# Binder edits against a Bacillaceae RNA polymerase sigma factor

The target was an RNA polymerase sigma factor from Bacillaceae, possibly a single domain of it.

Target sequence: MQAHKENVSCDHKFSSMDKDDAIEQLMTQYGEEIKRLIYTYTKNWAQADDLTQDVFVQIYMKLDQFTGKSAIRTWIYSIAINRCKDFKKSWHFKNMQLFEKVISFTKADNRTPEVEAIQKDDDNFLMDKVMSLPIKYREVILLFYYKEFSVEEISVVTGINQGTVKTRLKRAREKLHTLYMGTRGETIE

Starting minibinder: MSESDRIVAAFSRAIKGSTPPEARARFERLAEALRRDGSPEAREVLRRVDNKLYLHLIYILIQQ

Modelled complex:
């Protein structure tokens, strides 16, 4: 709607603002979406919180380098994605494994248990399938379908050429559809 | 059921059957209020409704 367009053309202001004021604005506006982005890499909300803080420290240190030639959002995403890739290389991540199956023991009774239980199971099921995709597919789904980055913008923030981005989007949709529809008979229709 | 749970459930119900632009618009209105609040509880609600929007959009994607 209207709010989401308000700062794209005015992003130059961040390079001339007081750095403390600029980072406060950026954390308020982008903090949660950056955490969601990072979560798609870590699969762990606590680690995503920690990495989000690291990312905004890096943004603060690099704010003088933002030229305004790209949207500030694109620049922030590039920094966040690079940090996640560096985290993956250091690979302390193996000590933070997630067992999504533990979530399946959540209590799903009470007020409108049948409707809420069914919706909870469907949400958990879908999230499990999304998170089971290789990261190369999860990241392009998030960036393209959820964050509405263009193929060109995804190429910039990830370093992946546009042709590969397009191929990954196609394959990601196919794999997710197969995983969601192909497991058991819970979704006969 | 906590107030946070009620807000998340109401959001989830409100976007059910919505197109992506409609669901995003509903999310942004709620998100702006939650960001202004800024409390830990508001941030948790924001995370949860963000998750509901994400799953809604993914569900639309796989229904084609």
């Amino acid at each position: 709607m209207q709010a989401h367009k308000e700062n794209v053309s005015c992003d130059h202001k961040f390079s001339s603002m007081d750095k403390d004021d600029a980072i406060e604005q950026l954390m308020t506006q982008y903090g949660e979406e950056i955490k969601r982005l990072i979560y798609t890499y870590t699969k762990n909300w606590a680690q995503a919180d920690d990495l989000t803080q690291d990312v905004f420290v890096q943004i603060y240190m690099k704010l003088d380098q933002f030229t305004g030639k790209s949207a500030i959002r694109t620049w922030i995403y590039s920094i966040a994605i690079n940090r996640c890739k560096d985290f993956k290389k250091s690979w302390h991540f193996k000590n933070m494994q997630l067992f999504e199956k533990v979530i399946s023991f959540t209590k799903a009774d009470n007020r409108t248990p049948e409707v809420e239980a069914i919706q909870k199971d469907d949400d958990n099921f879908l999230m499990d399938k999304v998170m089971s995709l290789p990261i190369k597919y999860r990241e392009v789904i998030l960036l393209f379908y959820y964050k509405e980055f263009s193929v060109e913008e995804i190429s910039v923030v990830t370093g992946i050429n546009q042709g590969t981005v397009k191929t990954r989007l196609k394959r990601a949709r196919e794999k997710l559809h197969t995983l969601y529809m192909g497991t058991r008979g819970e979704t006969i229709e | 059921m906590s107030e946070s749970d009620r807000i998340v459930a109401a959001f989830s119900r409100a976007i059910k059957g919505s197109t992506p632009p409609e669901a995003r618009a509903r999310f942004e209105r709620l998100a702006e209020a939650l960001r202004r609040d800024g409390s830990p509880e508001a941030r948790e609600v924001l995370r949860r409704v963000d998750n509901k929007l994400y799953l809604h959009l993914i569900y639309i994607l796989i229904q084609q």

All structures and binding outcomes here come from computation rather than measurement.

## 1. L61->R

Binder residue L61, near the end of helix 3, packed against Y145 and R173 of the target. With L61->R, the candidate came out far behind the starting design in the prediction. No reliable binding pose emerged. Placing a positive charge beside the target's R173, while giving up a nonpolar contact with Y145, was the likely cause.

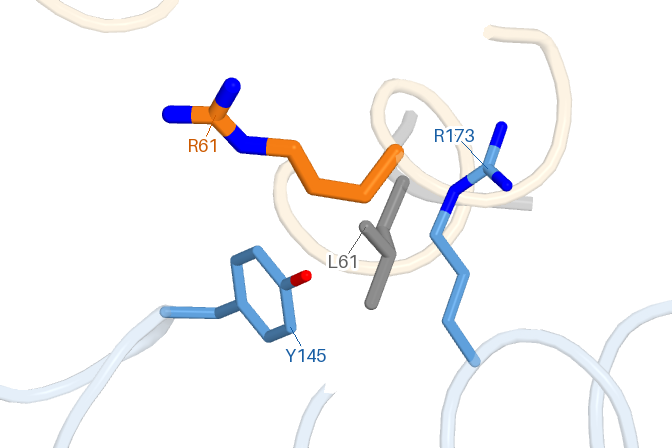
L61->R beside target Y145 and R173, with the old side chain gray, the new one orange and target residues blue. Throughout, dashed lines are the polar contacts of just the one model drawn; the description keeps to bonds found in a majority of the models.

## 2. L61->V

L61->V shortened the same leucine that lay against target Y145 and R173. The prediction put this candidate about level with the start, which remained the current lead. Valine kept both contacts and binder I62 reached target H177, although binder D50 lost its packing and backbone hydrogen bond with target Y146. A smaller branched, nonpolar side chain apparently sufficed here.

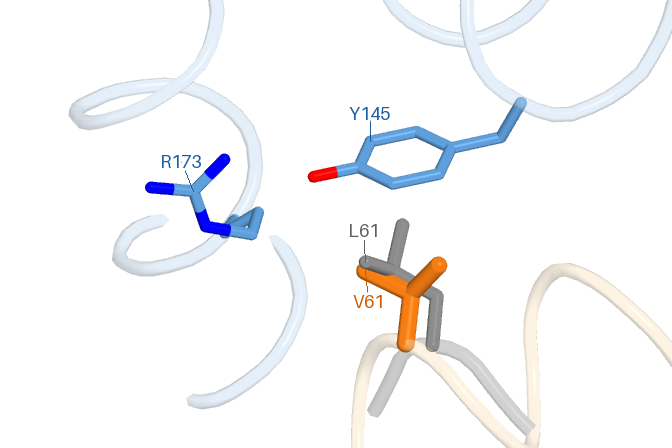
L61->V with target Y145 and R173.

## 3. L55->Y

In helix 3, binder L55 touched target D123, L126 and M127. Changing it to tyrosine left the candidate behind in the prediction. Y55 retained D123 and L126 but not M127, and the salt bridge from binder D50 to target R36 disappeared. The rigid ring may have fitted poorly in this version of the interface.

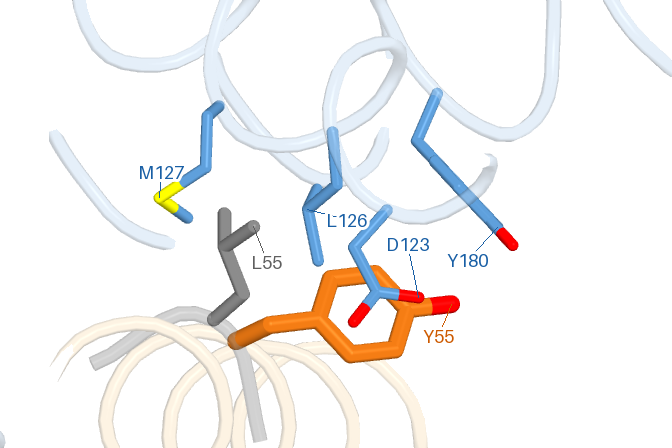
L55->Y with target D123, L126, M127 and Y180.

## 4. Y54->R + I62->L

Both edits fell in helix 3, where Y54 rested on target R36, M127, V130, L142 and Y146, and I62 on target L176 and Y180. In the prediction, the pair finished far behind the current lead. The binder could not be placed with confidence. Trading a broadly packed ring for a charge in a mostly hydrophobic patch was a plausible cause, but neither edit was tested alone.

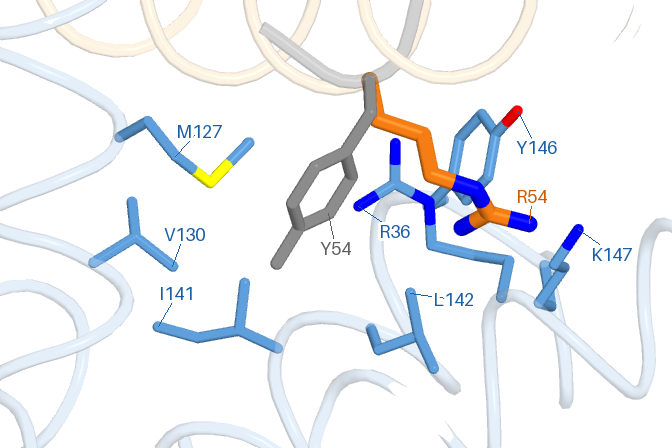
Y54->R, laid onto the earlier design's pose, with target residues including R36, M127, V130, L142 and Y146.

## 5. L55->M

L55->M put methionine in place of the leucine touching target D123, L126 and M127. This candidate came out ahead in the prediction and became the current lead. M55 kept the same partners, and binder R35 in helix 2 gained contact with target T28. A flexible nonpolar chain may have settled more easily against L126 and M127, though the contacts barely distinguished it from leucine.

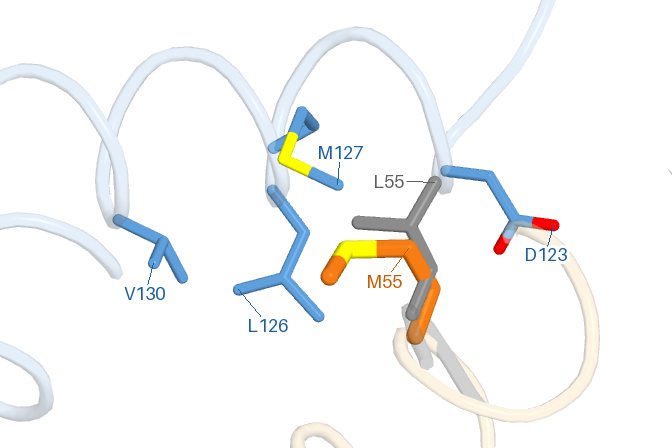
L55->M with target D123, L126, M127 and V130.

## 6. L46->M + L61->E

Earlier in helix 3, binder L46 packed on target E32. L61 lay against target Y145 and R173, and now also had a backbone hydrogen bond to R173. The prediction placed the double edit far behind the current lead.

M46 only grazed E32, while E61 kept Y145 and formed a salt bridge with R173. Binder I58 gained target I141, but binder R35 left target T28 and binder D50 lost a salt bridge to target K147. Pairing charges with R173 was evidently not enough to offset weaker packing, although either edit could have caused the decline.

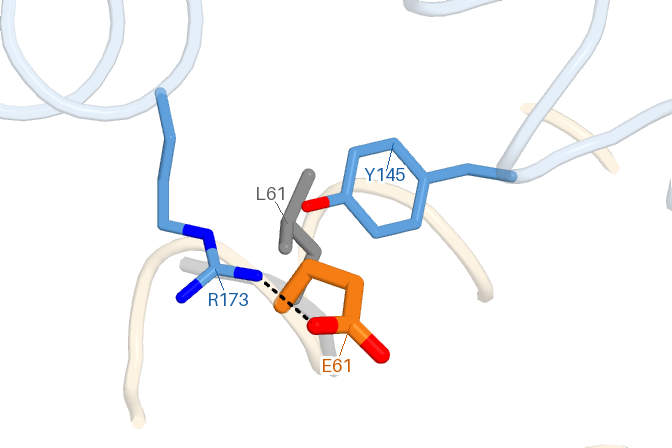
L61->E with target Y145 and R173.

## 7. L61->R

L61->R was next applied to the M55 design, replacing the leucine that packed on target Y145 and R173 and hydrogen-bonded to R173 through its backbone. The candidate fell far behind in the prediction. Its pose was again uncertain, consistent with repulsion between the binder and target arginines.

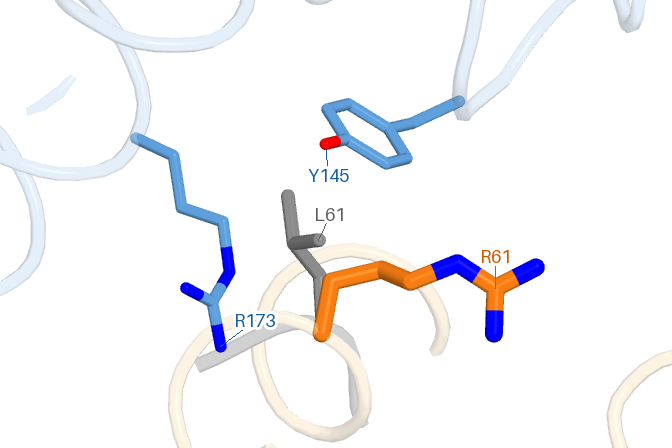
L61->R in the M55 design, with target Y145 and R173.

## 8. N51->T

Binder N51, in the middle of helix 3, both packed on target R36 and hydrogen-bonded to it. Threonine moved the design ahead in the prediction, making this the current lead with M55 and T51. The hydrogen bond survived, while the packing on R36 and the contact of binder R35 with target T28 were lost. A compact hydroxyl-bearing residue may have suited R36, but the contacts did not explain the gain.

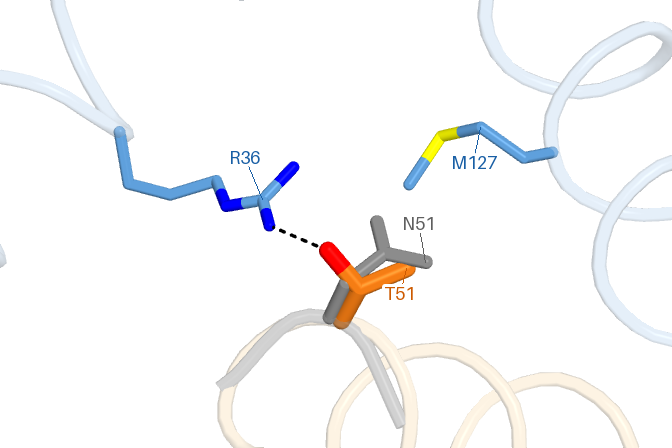
N51->T with target R36 and M127.

## 9. L61->R

With M55 and T51 in place, binder L61 still packed on target Y145 and R173 when it was changed to arginine. Once more, the prediction left the candidate far behind, and without a dependable pose. The same result in different backgrounds pointed to a local mismatch, probably of charge.

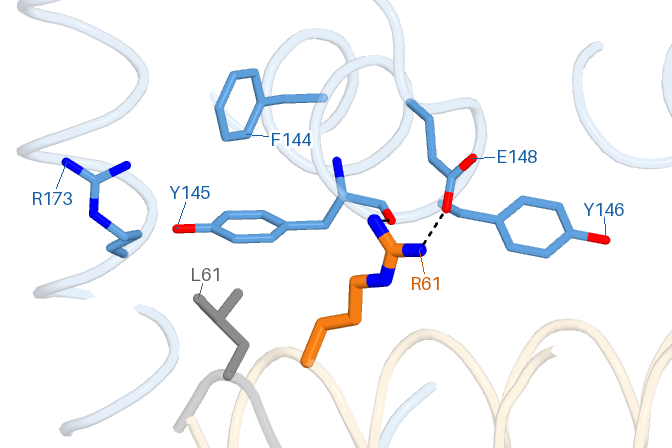
L61->R with target F144, Y145, Y146, E148 and R173.

## 10. F27->K + L61->A

Binder F27 in helix 2 only brushed target Y146, whereas L61 packed on target Y145 and R173. Together, the edits came out far behind the current lead in the prediction.

K27 made no lasting target contact, A61 kept only Y145, and the binder shifted. Binder R24 lost its hydrogen bonds to the backbone of target Y145 and Y146 and its packing on E148. Binder Y54 moved against E148, and binder R47 came close to the like-charged target R36. Alanine may have been too small, or F27 may have supported the binder's own fold; the candidate did not separate these possibilities.

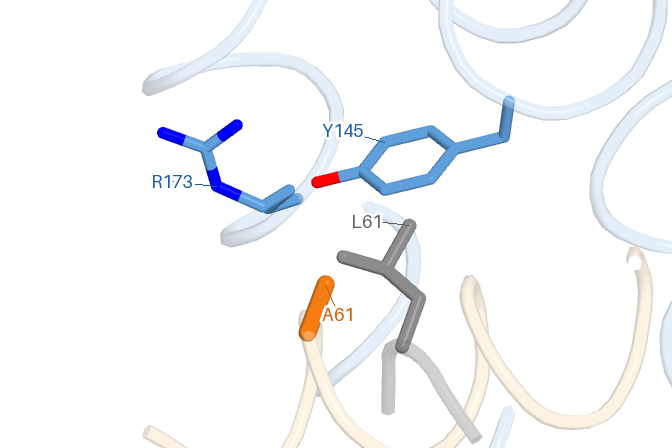
L61->A with target Y145 and R173.

## 11. L46->F

L46->F placed an aromatic ring where the binder's leucine had packed on target E32. The prediction put it ahead, and F46 joined M55 and T51 in the current lead. F46 kept the E32 contact, and binder R43 now packed there too. The broader side chain probably covered more of the glutamate's nonpolar stem and may have helped position R43.

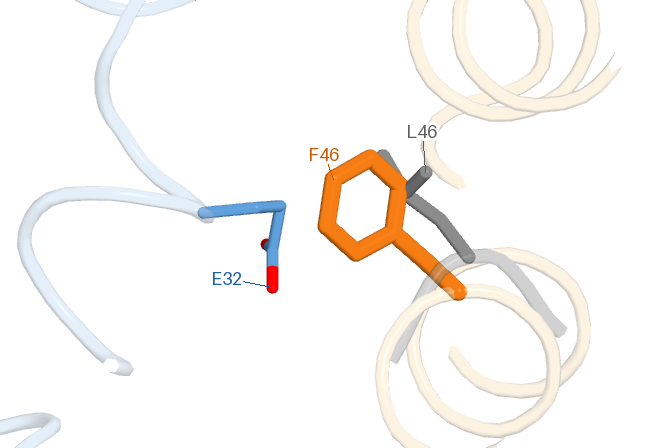
L46->F with target E32.

## 12. M55->Y

Binder M55, in contact with target D123, L126 and M127, was changed to tyrosine. The result was roughly even with the current lead in the prediction, and methionine was kept. Y55 exchanged D123 for V130, while binder Y54 lost target M127. Unlike in candidate 3, the ring reached M127 and V130, suggesting that its fit depended on the surrounding interface.

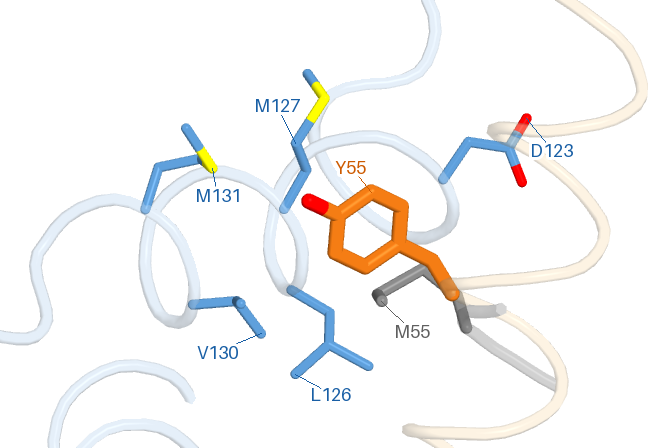
M55->Y with target D123, L126, M127, V130 and M131.

## 13. Y59->R + Q63->L

Toward the end of helix 3, binder Y59 packed on target L126 and Y180, and Q63 made only marginal contact with Y180. This candidate came out ahead in the prediction, and both edits entered the current lead.

R59 stayed on L126, formed a salt bridge with target D123 and hydrogen-bonded to the backbone of D122. L63 packed on target L126, H177 and Y180. Binder I62 gave up Y180 and gained Y145 and R173, while binder L61 lost its contacts with R173. The edits appeared complementary, with a positive charge facing the acidic residues and leucine taking over at Y180, but their separate contributions were unknown.

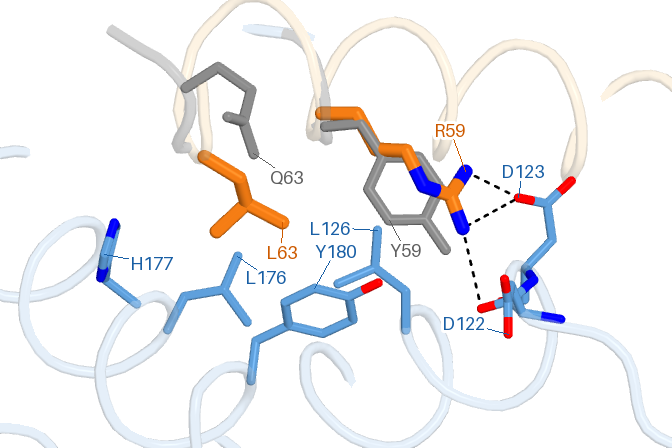
Y59->R + Q63->L with target D122, D123, L126, L176, H177 and Y180.

## 14. R47->Q

Binder R47 in helix 3 packed on target W45 and made a backbone hydrogen bond with target R36. Glutamine came out neither ahead nor behind in the prediction, so arginine stayed. Q47 preserved both interactions, which suggested that the positive charge mattered little there.

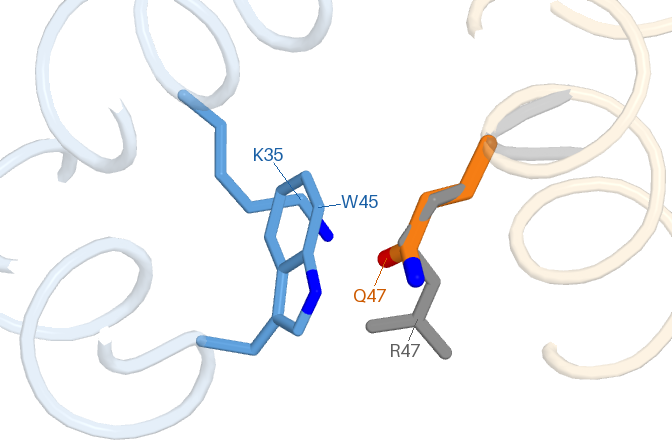
R47->Q with target K35 and W45.

## 15. T51->S + Y54->R

Binder T51 hydrogen-bonded to target R36, and Y54 packed on target M127, I141, L142 and Y146. Editing both dropped the candidate far behind the current lead in the prediction.

The pose shifted, with S51 bonding to Y146 instead of R36. R54 kept Y146 but left the rest of the hydrophobic patch and formed a salt bridge with target E148. Binder R24 lost its E148 packing and its bonds to the Y145 and Y146 backbone, and binder R47 approached the like-charged R36. As in candidate 4, losing the tyrosine was a likely cause, though it was not isolated.

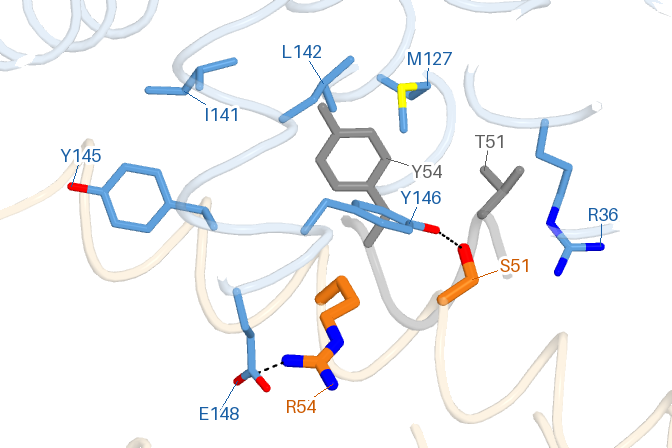
T51->S + Y54->R with target residues including R36, M127, I141, L142, Y146 and E148.

## Best design and target preferences

The best design was candidate 13, carrying L46->F + N51->T + L55->M + Y59->R + Q63->L. It came out far ahead of the start in the prediction, with a confidently modelled interface.

Final sequence: MSESDRIVAAFSRAIKGSTPPEARARFERLAEALRRDGSPEAREVFRRVDTKLYMHLIRILILQ

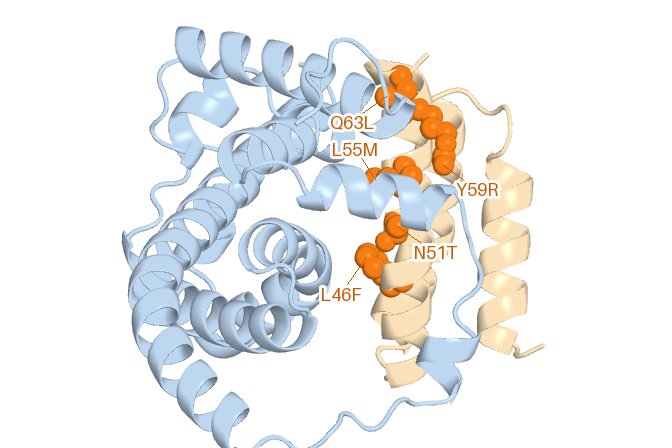
The final complex, with the target pale blue, the binder pale orange and side chains that differ from the start as orange spheres.

The predictions favored a largely nonpolar face on binder helix 3. Y54 covered the target patch around M127, L142 and Y146, with binder L53 and L57 also on Y146. Binder M55 and I58 lay on target L126, and L61, I62 and L63 spanned target Y145 through to L176 and Y180. Position 61 accepted leucine or valine, and phenylalanine was preferred at 46, against target E32.

Polar contacts bordered this face. Binder R24 held target E148 and the backbone of Y145 and Y146, binder D50 and T51 engaged target R36, and binder K52 and R59 paired with target D123. Position 47 tolerated glutamine as well as arginine.

The predictions argued most clearly against arginine at 61. Glutamate or alanine there, and arginine at 54, also looked unfavorable, though only alongside other edits. Overall, they favored salt bridges that supplemented the hydrophobic packing over those that replaced it.